Student: Which surface of the target, a cupin domain protein from Sulfitobacter sp. THAF37, does this antibody Fv cover?

Target: MVRRGARRTIGSNMAGLVEELLSPDLTDDFEVVHSTFQPHSRITDSVIRPTQEVGYLVSGQLEVEIEGTTHLLTPGDSFRVRGEAFRWANPFDTPAVAIWVIAPPVY

Starting design: VH: EVQLVESGGGLIQPGGSLRLSCAASGLDFKYLTMSWVRQAPGKGLEWVSVIFSHMMIFYADSVKGRFTISRDNSKNTLYLQMNSLRAEDTAVYYCAREEGEEESWGQGTLVTVSS VL: DIQMTQSPSSLSASVGDRVTITCQASQDIYYNQNWYQQKPGKAPKLLIYDADELQTGVPSRFSGSGSGTDFTFTISSLQPEDIATYYCQQTLNIPFTFGQGTRLEIK

This is the structural model for those sequences.
Amino acid sequence: MVRRGARRTIGSNMAGLVEELLSPDLTDDFEVVHSTFQPHSRITDSVIRPTQEVGYLVSGQLEVEIEGTTHLLTPGDSFRVRGEAFRWANPFDTPAVAIWVIAPPVY
Amino acid sequence: EVQLVESGGGLIQPGGSLRLSCAASGLDFKYLTMSWVRQAPGKGLEWVSVIFSHMMIFYADSVKGRFTISRDNSKNTLYLQMNSLRAEDTAVYYCAREEGEEESWGQGTLVTVSS
Amino acid sequence: DIQMTQSPSSLSASVGDRVTITCQASQDIYYNQNWYQQKPGKAPKLLIYDADELQTGVPSRFSGSGSGTDFTFTISSLQPEDIATYYCQQTLNIPFTFGQGTRLEIK
Repeated sequence: MVRRGARRTIGSNMAGLVEELLSPDLTDDFEVVHSTFQPHSRITDSVIRPTQEVGYLVSGQLEVEIEGTTHLLTPGDSFRVRGEAFRWANPFDTPAVAIWVIAPPVY
Repeated sequence: EVQLVESGGGLIQPGGSLRLSCAASGLDFKYLTMSWVRQAPGKGLEWVSVIFSHMMIFYADSVKGRFTISRDNSKNTLYLQMNSLRAEDTAVYYCAREEGEEESWGQGTLVTVSS
Repeated sequence: DIQMTQSPSSLSASVGDRVTITCQASQDIYYNQNWYQQKPGKAPKLLIYDADELQTGVPSRFSGSGSGTDFTFTISSLQPEDIATYYCQQTLNIPFTFGQGTRLEIK
């Protein structure tokens, strides 16, 4: 059981990404992460992870680039990343909130 | 209580390589954002590299392609592999960690690149 | 890259004085700005994060204000132990650039 006020923060909010672990720990074959993308934040380079990931946008808007193709996400949209080059940007004035399922956990 | 201790600095000729280590104690390292920041003698602070959770890694343009940040979460240790060193890389190198609103720095390790 | 310009580059003040240091970003960084203190021979120490939030354990005589491009760091009553160089940093986008520093001396 993980209550909202007792979530573990992952990393810092530098580059405007605030992440919290929804999973109780990292002992499962997957993890679930709550990500907040602050207004006007982005990453400068694509990242590649040896994972299967599904993201679901809860609120706000988010641009994602998957293997060079840019998609604008709105609430209710979901997307998949399977080792593809991935980059995100929130060029908007409101936070974007997403839930990620990532398998396996990589750190 | 969290302590960060850098090591591996020293005197090296241009073109050489060094590997810096930053040993952390008192916490589970994998949840942290870890950074390297350097300071040339008598100069200001310069951000060098960051490793976020989930293997997100970024570098300053001045070191990209020459430096590699990595970590070994089983040993609670951050590394900076520095290759093709130049005189302008001479600096005290600090490691820093962040978790949420908390930020800690190590004491620094001096790297001198000189003929 | 986002440039951070501090003013002044150095200053002298007496114990008990109000000290003000400013920092200007080359573009809007919203509240994504930190202040650091570096005493001679020591590592930097975070004092203020997110423009105006005091880090735990930092004396209340230190404060930060501002948003957007213009930021101010204030010591309400200068103490002898405040001899240091002070740095601003933007935390919105990589590279996380620092200002050039402000050297503070007593007298």

Tutor: Mostly loops: Arg8 to Gly16, Gln38 to Arg49, Leu26 and the tail ending at Tyr107, along with nearby strand residues. Target residues have no prefix, while H: and L: mark the binder's heavy and light chains, numbered sequentially along each. All structures and outcomes here are computed by a model, not measured.

Student: What does the mutant H:Leu32Lys/H:Phe58Val/L:Thr91Tyr do?

Tutor: Predicted affinity falls sharply, and the model cannot place the binder reliably. Originally, H:Leu32 grazes Gly11, H:Phe58 lies against Ile43, Asp45 and Val47, and L:Thr91 touches Met14 while its backbone hydrogen-bonds to Ala15. The added charge, lost ring or extra bulk could each be responsible.

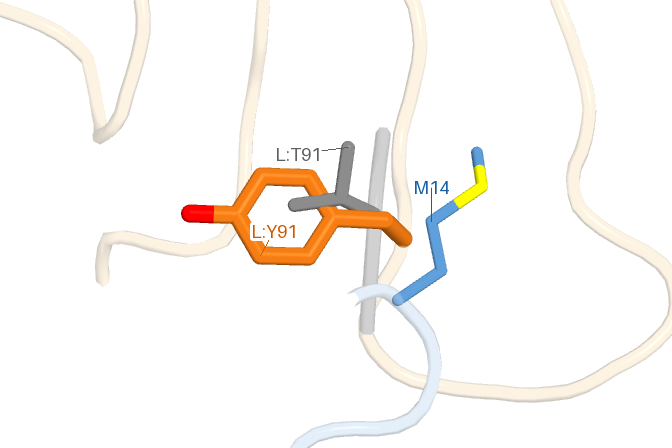
L:Thr91Tyr beside target Met14, with the old side chain gray, the new one orange and the target blue. The close-ups each come from a single predicted structure, whose polar contacts are dashed; the discussion ignores those that don't recur across predictions.

Student: And H:Tyr31Ser, in CDR-H1?

Tutor: It is predicted to weaken binding. Serine keeps the backbone hydrogen bond to Gly11 and bonds to Arg8, but gives up the ring's packing against Arg8 and Leu26. H:His54 also loses Tyr107. A small polar group apparently cannot replace that broad surface.

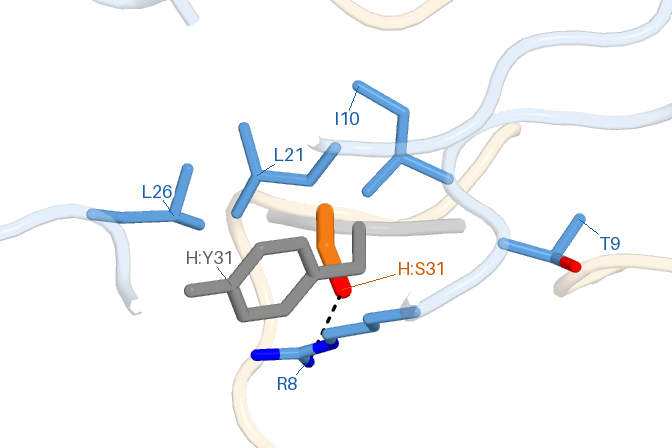
H:Tyr31Ser with target Arg8, Ile10 and Leu26.

Student: What about H:Phe58Leu, in CDR-H2?

Tutor: Predicted affinity falls. Leucine retains Ile43 but misses Asp45 and Val47, and the binder's hydrogen bonds to Gly11, Ser12 and Glu31 give way to others. Being hydrophobic seems insufficient here without the ring's reach.

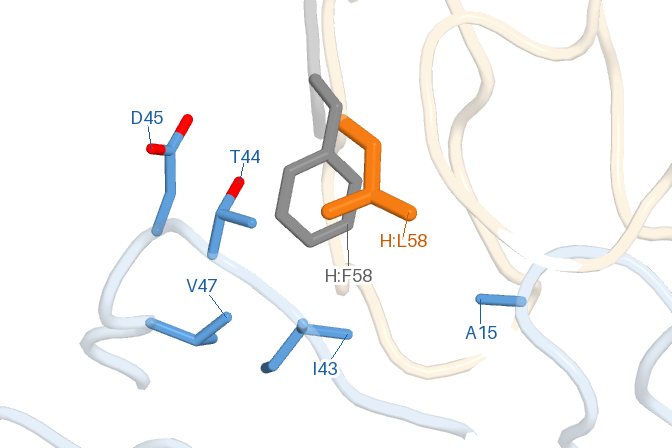
H:Phe58Leu with target Ile43, Asp45 and Val47.

Student: How does H:Met55Lys/L:Tyr30Gln fare?

Tutor: The pair is predicted to weaken binding. Lysine keeps methionine's contact with Val106 but loses Pro50. Glutamine touches Pro39, whereas tyrosine both contacted and hydrogen-bonded to His40. A charge beside nonpolar residues or the missing ring could explain it. The starting design remains the best so far.

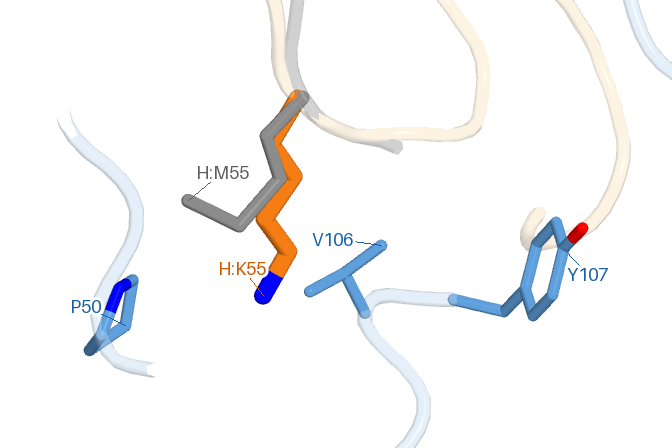
H:Met55Lys with target Pro50, Val106 and Tyr107.

Student: Suppose we make H:His54Tyr/H:Glu99Tyr/L:Leu92Phe?

Tutor: Predicted affinity drops steeply, and the binder shifts position. H:His54 fits among Ile10, Glu31, Arg49, Ile102 and Tyr107, and tyrosine loses its hydrogen bonds to Glu31 and Tyr107. H:Tyr99 trades a salt bridge with Arg8 for contacts along Thr9, Gly11 and Ser12, while L:Phe92 meets His40. The larger ring at H:54 may disrupt a snug polar fit, but that change is not isolated.

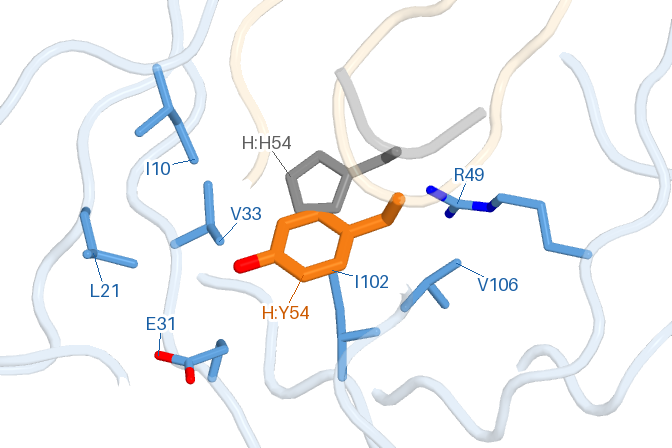
H:His54Tyr with target Ile10, Glu31, Val33, Arg49 and Ile102.

Student: What happens with L:Tyr31Gly, in CDR-L1?

Tutor: Predicted affinity rises, making this the best design so far, on which the next mutants build. Neither residue holds a persistent contact with the target, so the interface doesn't explain the gain. Glycine might let the loop settle differently, but that is a guess.

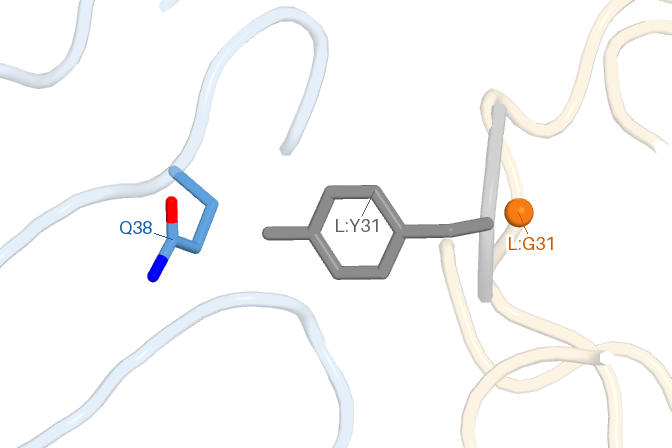
L:Tyr31Gly with target Gln38.

Student: Then H:Met56Ser/L:Asn32Tyr/L:Leu92Phe?

Tutor: Together they are predicted to weaken binding greatly. L:Tyr32 gains Gly16, Gln38 and a hydrogen bond to the Pro39 backbone, and L:Phe92 keeps His40 while exchanging Ser41 for Arg42. H:Ser56 still touches Val47, though with less nonpolar surface than methionine offers. The heavy chain also loses hydrogen bonds to Gly11 and Ser12, which may outweigh the new contacts.

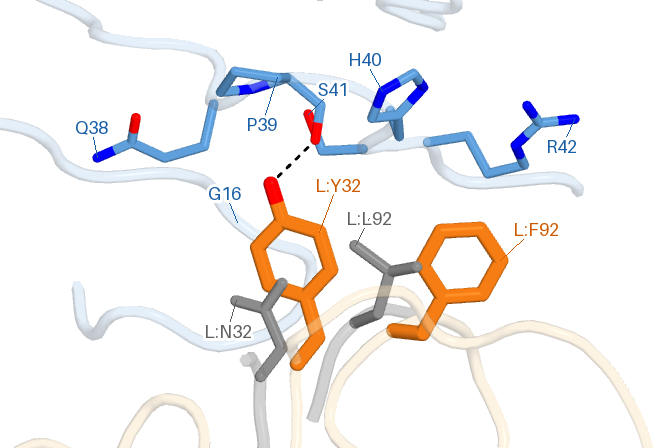
L:Leu92Phe and L:Asn32Tyr with target Gly16, Gln38, Pro39, His40 and Arg42.

Student: What of L:Thr91Gln/L:Asn93Gln/L:Phe96Tyr, all in CDR-L3?

Tutor: Predicted affinity falls a long way, with no dependable binding position. Beforehand, L:Thr91 and L:Phe96 hold Met14 and Ala15, and L:Asn93 touches Arg42. Larger, more polar groups may suit that nonpolar pair poorly, although no single change can be blamed.

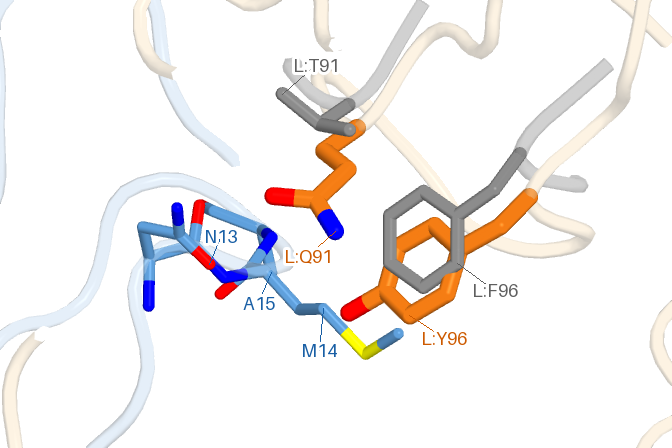
L:Thr91Gln and L:Phe96Tyr with target Asn13, Met14 and Ala15.

Student: How about H:Ser53Gly/H:Glu99Leu/L:Asn93Tyr?

Tutor: This mutant is predicted to strengthen binding, and all three changes carry forward. L:Tyr93 keeps Arg42 and adds His40, lying against it and hydrogen-bonding to its backbone. H:Gly53 largely gives up serine's contact with Tyr107. H:Leu99 only skims the Gly11 loop, as the glutamate does by this stage. The tyrosine is a plausible source of the gain, but is not tested alone.

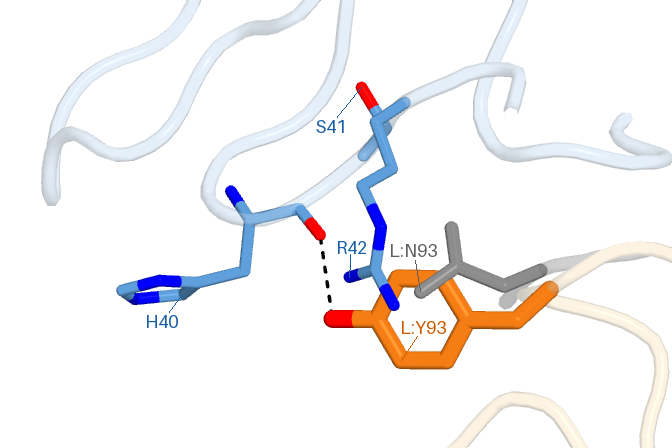
L:Asn93Tyr with target His40, Ser41 and Arg42.

Student: And H:Ile57Val/H:Phe58Arg?

Tutor: A large fall in predicted affinity follows, and the model finds no trustworthy arrangement. H:Ile57 only brushes Val47, so suspicion rests mainly on H:58. Arginine might seem a partner for Asp45, but it replaces a ring that also covers the hydrophobic Ile43 and Val47.

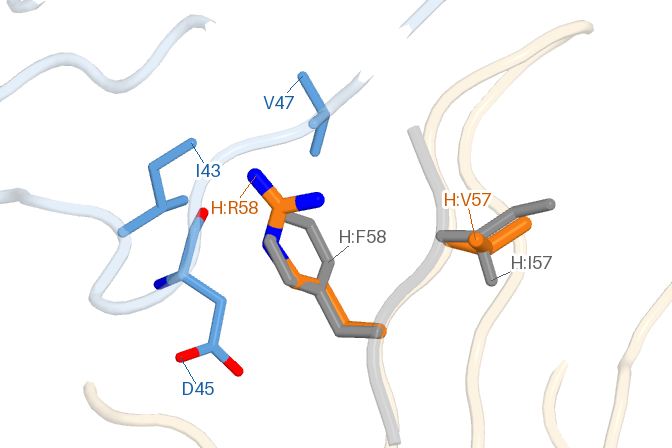
H:Phe58Arg and H:Ile57Val laid onto the earlier design's pose, with target Ile43, Asp45 and Val47.

Student: What does H:Tyr31Phe/H:Glu98Lys/L:Leu92Lys give?

Tutor: Predicted affinity is about unchanged, so the best design so far stays. H:Phe31 keeps Ile10 and Leu26 and gains Arg8 and Leu21, but loses Tyr107 and a hydrogen bond to Glu31. H:Lys98 touches Ser12, without the former backbone bond to it or the Met14 contact. L:Lys92 adds hydrogen bonds to Pro39, His40 and Ser41. Gains and losses may cancel.

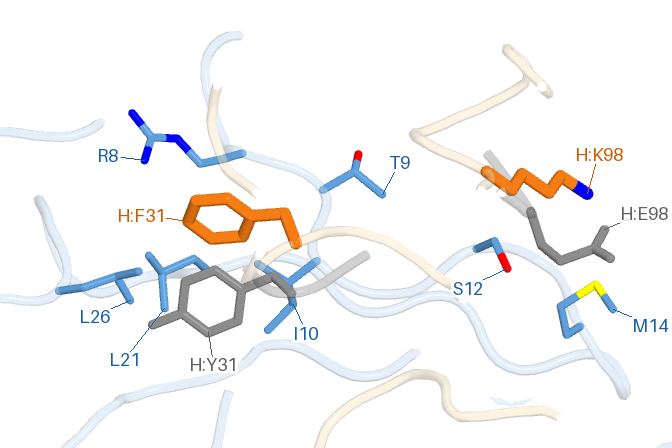
H:Tyr31Phe and H:Glu98Lys with target Arg8, Ile10, Ser12, Met14, Leu21 and Leu26.

Student: Would H:Gly53Thr/L:Leu92Tyr make a difference?

Tutor: Predicted affinity holds roughly steady, and neither change is kept. Threonine fills space beside Ile10 and Tyr107. Tyrosine extends from Ser41 to Gly16, Gln38 and His40, and bonds to the Pro39 backbone. However, L:Tyr93 no longer rests against His40, so the neighboring rings may be competing.

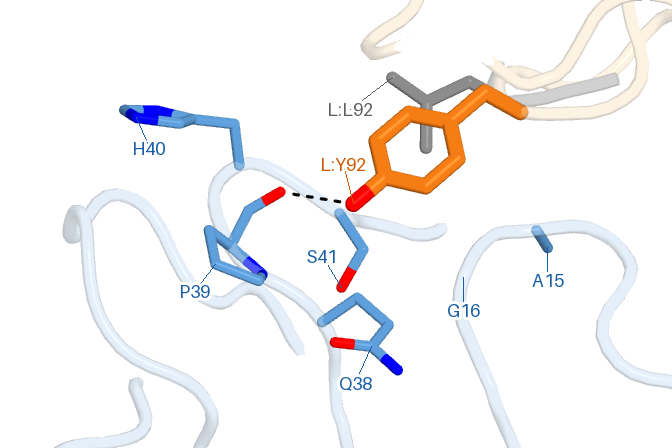
L:Leu92Tyr with target Gly16, Gln38, Pro39, His40 and Ser41.

Student: What about L:Asn32Tyr/L:Leu92Phe on the current design?

Tutor: Predicted affinity rises, and this becomes the best design so far. L:Tyr32 covers Asn13 and Gly16, where asparagine made only glancing contacts nearby, and L:Phe92 adds Gly16 and His40 to Ser41. Flat rings plausibly suit the backbone that a glycine leaves exposed. The heavy chain also regains hydrogen bonds to Gly11 and Ser12. This pair fared badly alongside H:Met56Ser, which casts suspicion on that serine, though the background differs too.

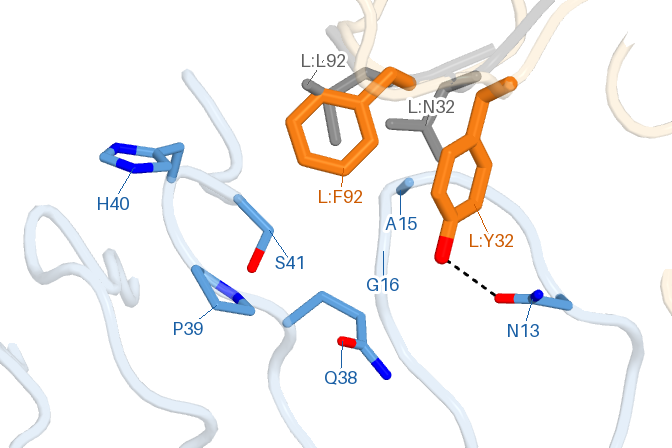
L:Leu92Phe and L:Asn32Tyr with target Asn13, Gly16, His40 and Ser41.

Student: How does L:Thr91Leu/L:Phe96Pro compare?

Tutor: It is predicted to weaken binding. Leucine preserves the backbone bond to Ala15 but loses Met14, while proline keeps Met14 and loses Ala15. L:Tyr93's bond to His40 goes too. Both replacements are nonpolar, which suggests that shape matters here.

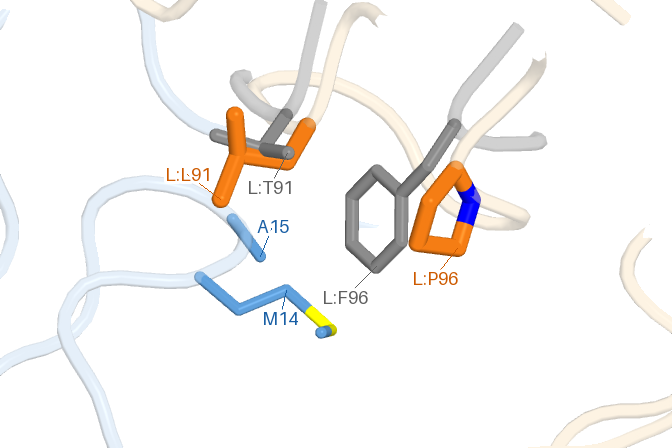
L:Thr91Leu and L:Phe96Pro with target Met14 and Ala15.

Student: And moving a hydroxyl, with H:Tyr31Phe/H:Phe58Tyr?

Tutor: Predicted affinity plunges, leaving the binder's placement uncertain. The original rings cover Arg8 and Leu26 from H:31, and Ile43, Asp45 and Val47 from H:58. Since H:Phe31 was tolerated in another combination, the added hydroxyl at H:58 is the likelier cause, perhaps through crowding.

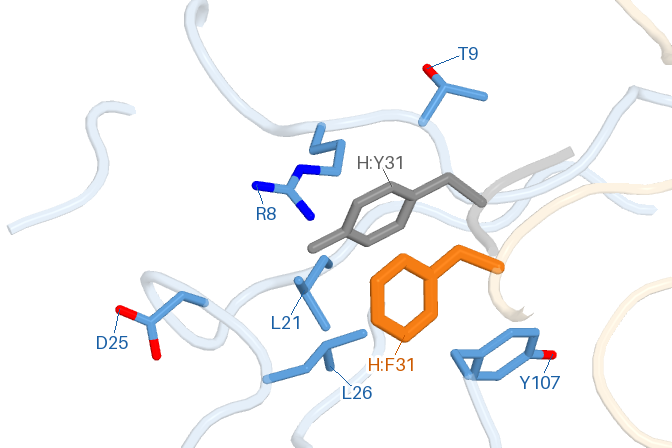
H:Tyr31Phe with target Arg8, Leu21, Leu26 and Tyr107.

Student: What does H:Tyr31Asn do by itself?

Tutor: It is predicted to weaken binding severely. Asparagine scarcely reaches Ile10 and Leu26, and both the Arg8 contact and the backbone bond to Gly11 disappear. H:Thr33 and H:His54 lose their bonds to Ser12 and Glu31. As with serine, removing the ring seems to unsettle its neighbors.

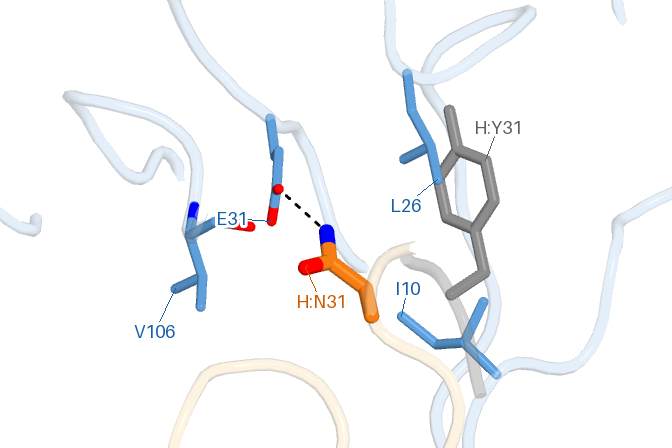
H:Tyr31Asn, with the old binder laid onto the new pose, beside target Ile10, Leu26, Glu31 and Val106.

Student: And H:Tyr31Phe/H:Met56Tyr/L:Tyr93Phe?

Tutor: Predicted affinity stays about level, so the changes are not kept. H:Phe31 retains tyrosine's contacts and adds Ile10 and Leu21. H:Tyr56 keeps Leu17 and Val47, reaches Ile43 and hydrogen-bonds to Trp88. L:Phe93 keeps Arg42 but loses His40, including the bond that needs a hydroxyl, possibly offsetting those gains.

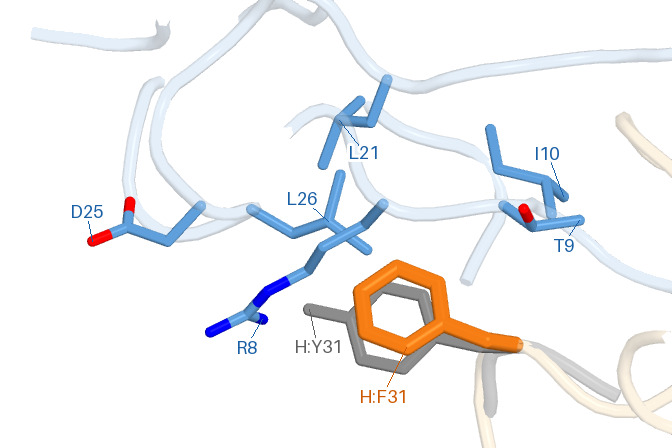
H:Tyr31Phe with target Arg8, Ile10, Leu21 and Leu26.

Student: Which design comes out best overall?

Tutor: The one with H:Ser53Gly/H:Glu99Leu/L:Tyr31Gly/L:Asn32Tyr/L:Leu92Phe/L:Asn93Tyr. Its predicted affinity is far above the starting design's, and its interface is modelled with confidence.

Final design: VH: EVQLVESGGGLIQPGGSLRLSCAASGLDFKYLTMSWVRQAPGKGLEWVSVIFGHMMIFYADSVKGRFTISRDNSKNTLYLQMNSLRAEDTAVYYCARELGEEESWGQGTLVTVSS VL: DIQMTQSPSSLSASVGDRVTITCQASQDIYGYQNWYQQKPGKAPKLLIYDADELQTGVPSRFSGSGSGTDFTFTISSLQPEDIATYYCQQTFYIPFTFGQGTRLEIK

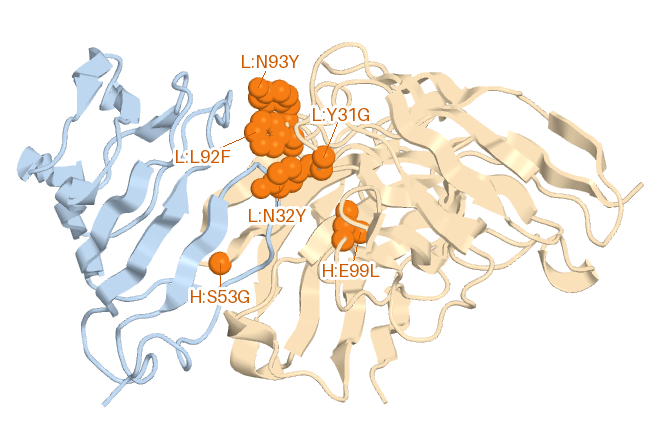
The whole final complex, with the target pale blue, the binder pale orange and side chains that differ from the start as orange spheres.

Student: So what does this target want from a binder?

Tutor: On the heavy chain, the predictions favor an aromatic ring at H:31 against Arg8 and Leu26, and phenylalanine at H:58 across Ile43, Asp45 and Val47. With less certainty, they favor histidine at H:54, bonding to Glu31 and Tyr107, and sizable, largely nonpolar side chains at H:55 and H:56.

On the light chain, they favor keeping L:Thr91 and L:Phe96 around Met14 and Ala15, with glycine at L:31. Rings at L:32, L:92 and L:93, each introduced alongside other changes, cover Asn13, Gly16 and His40 to Arg42.

They argue against small polar residues at H:31, replacing H:Phe58, reshaping the pair that holds Met14, and adding contacts at the expense of the hydrogen bonds to Gly11 and Ser12.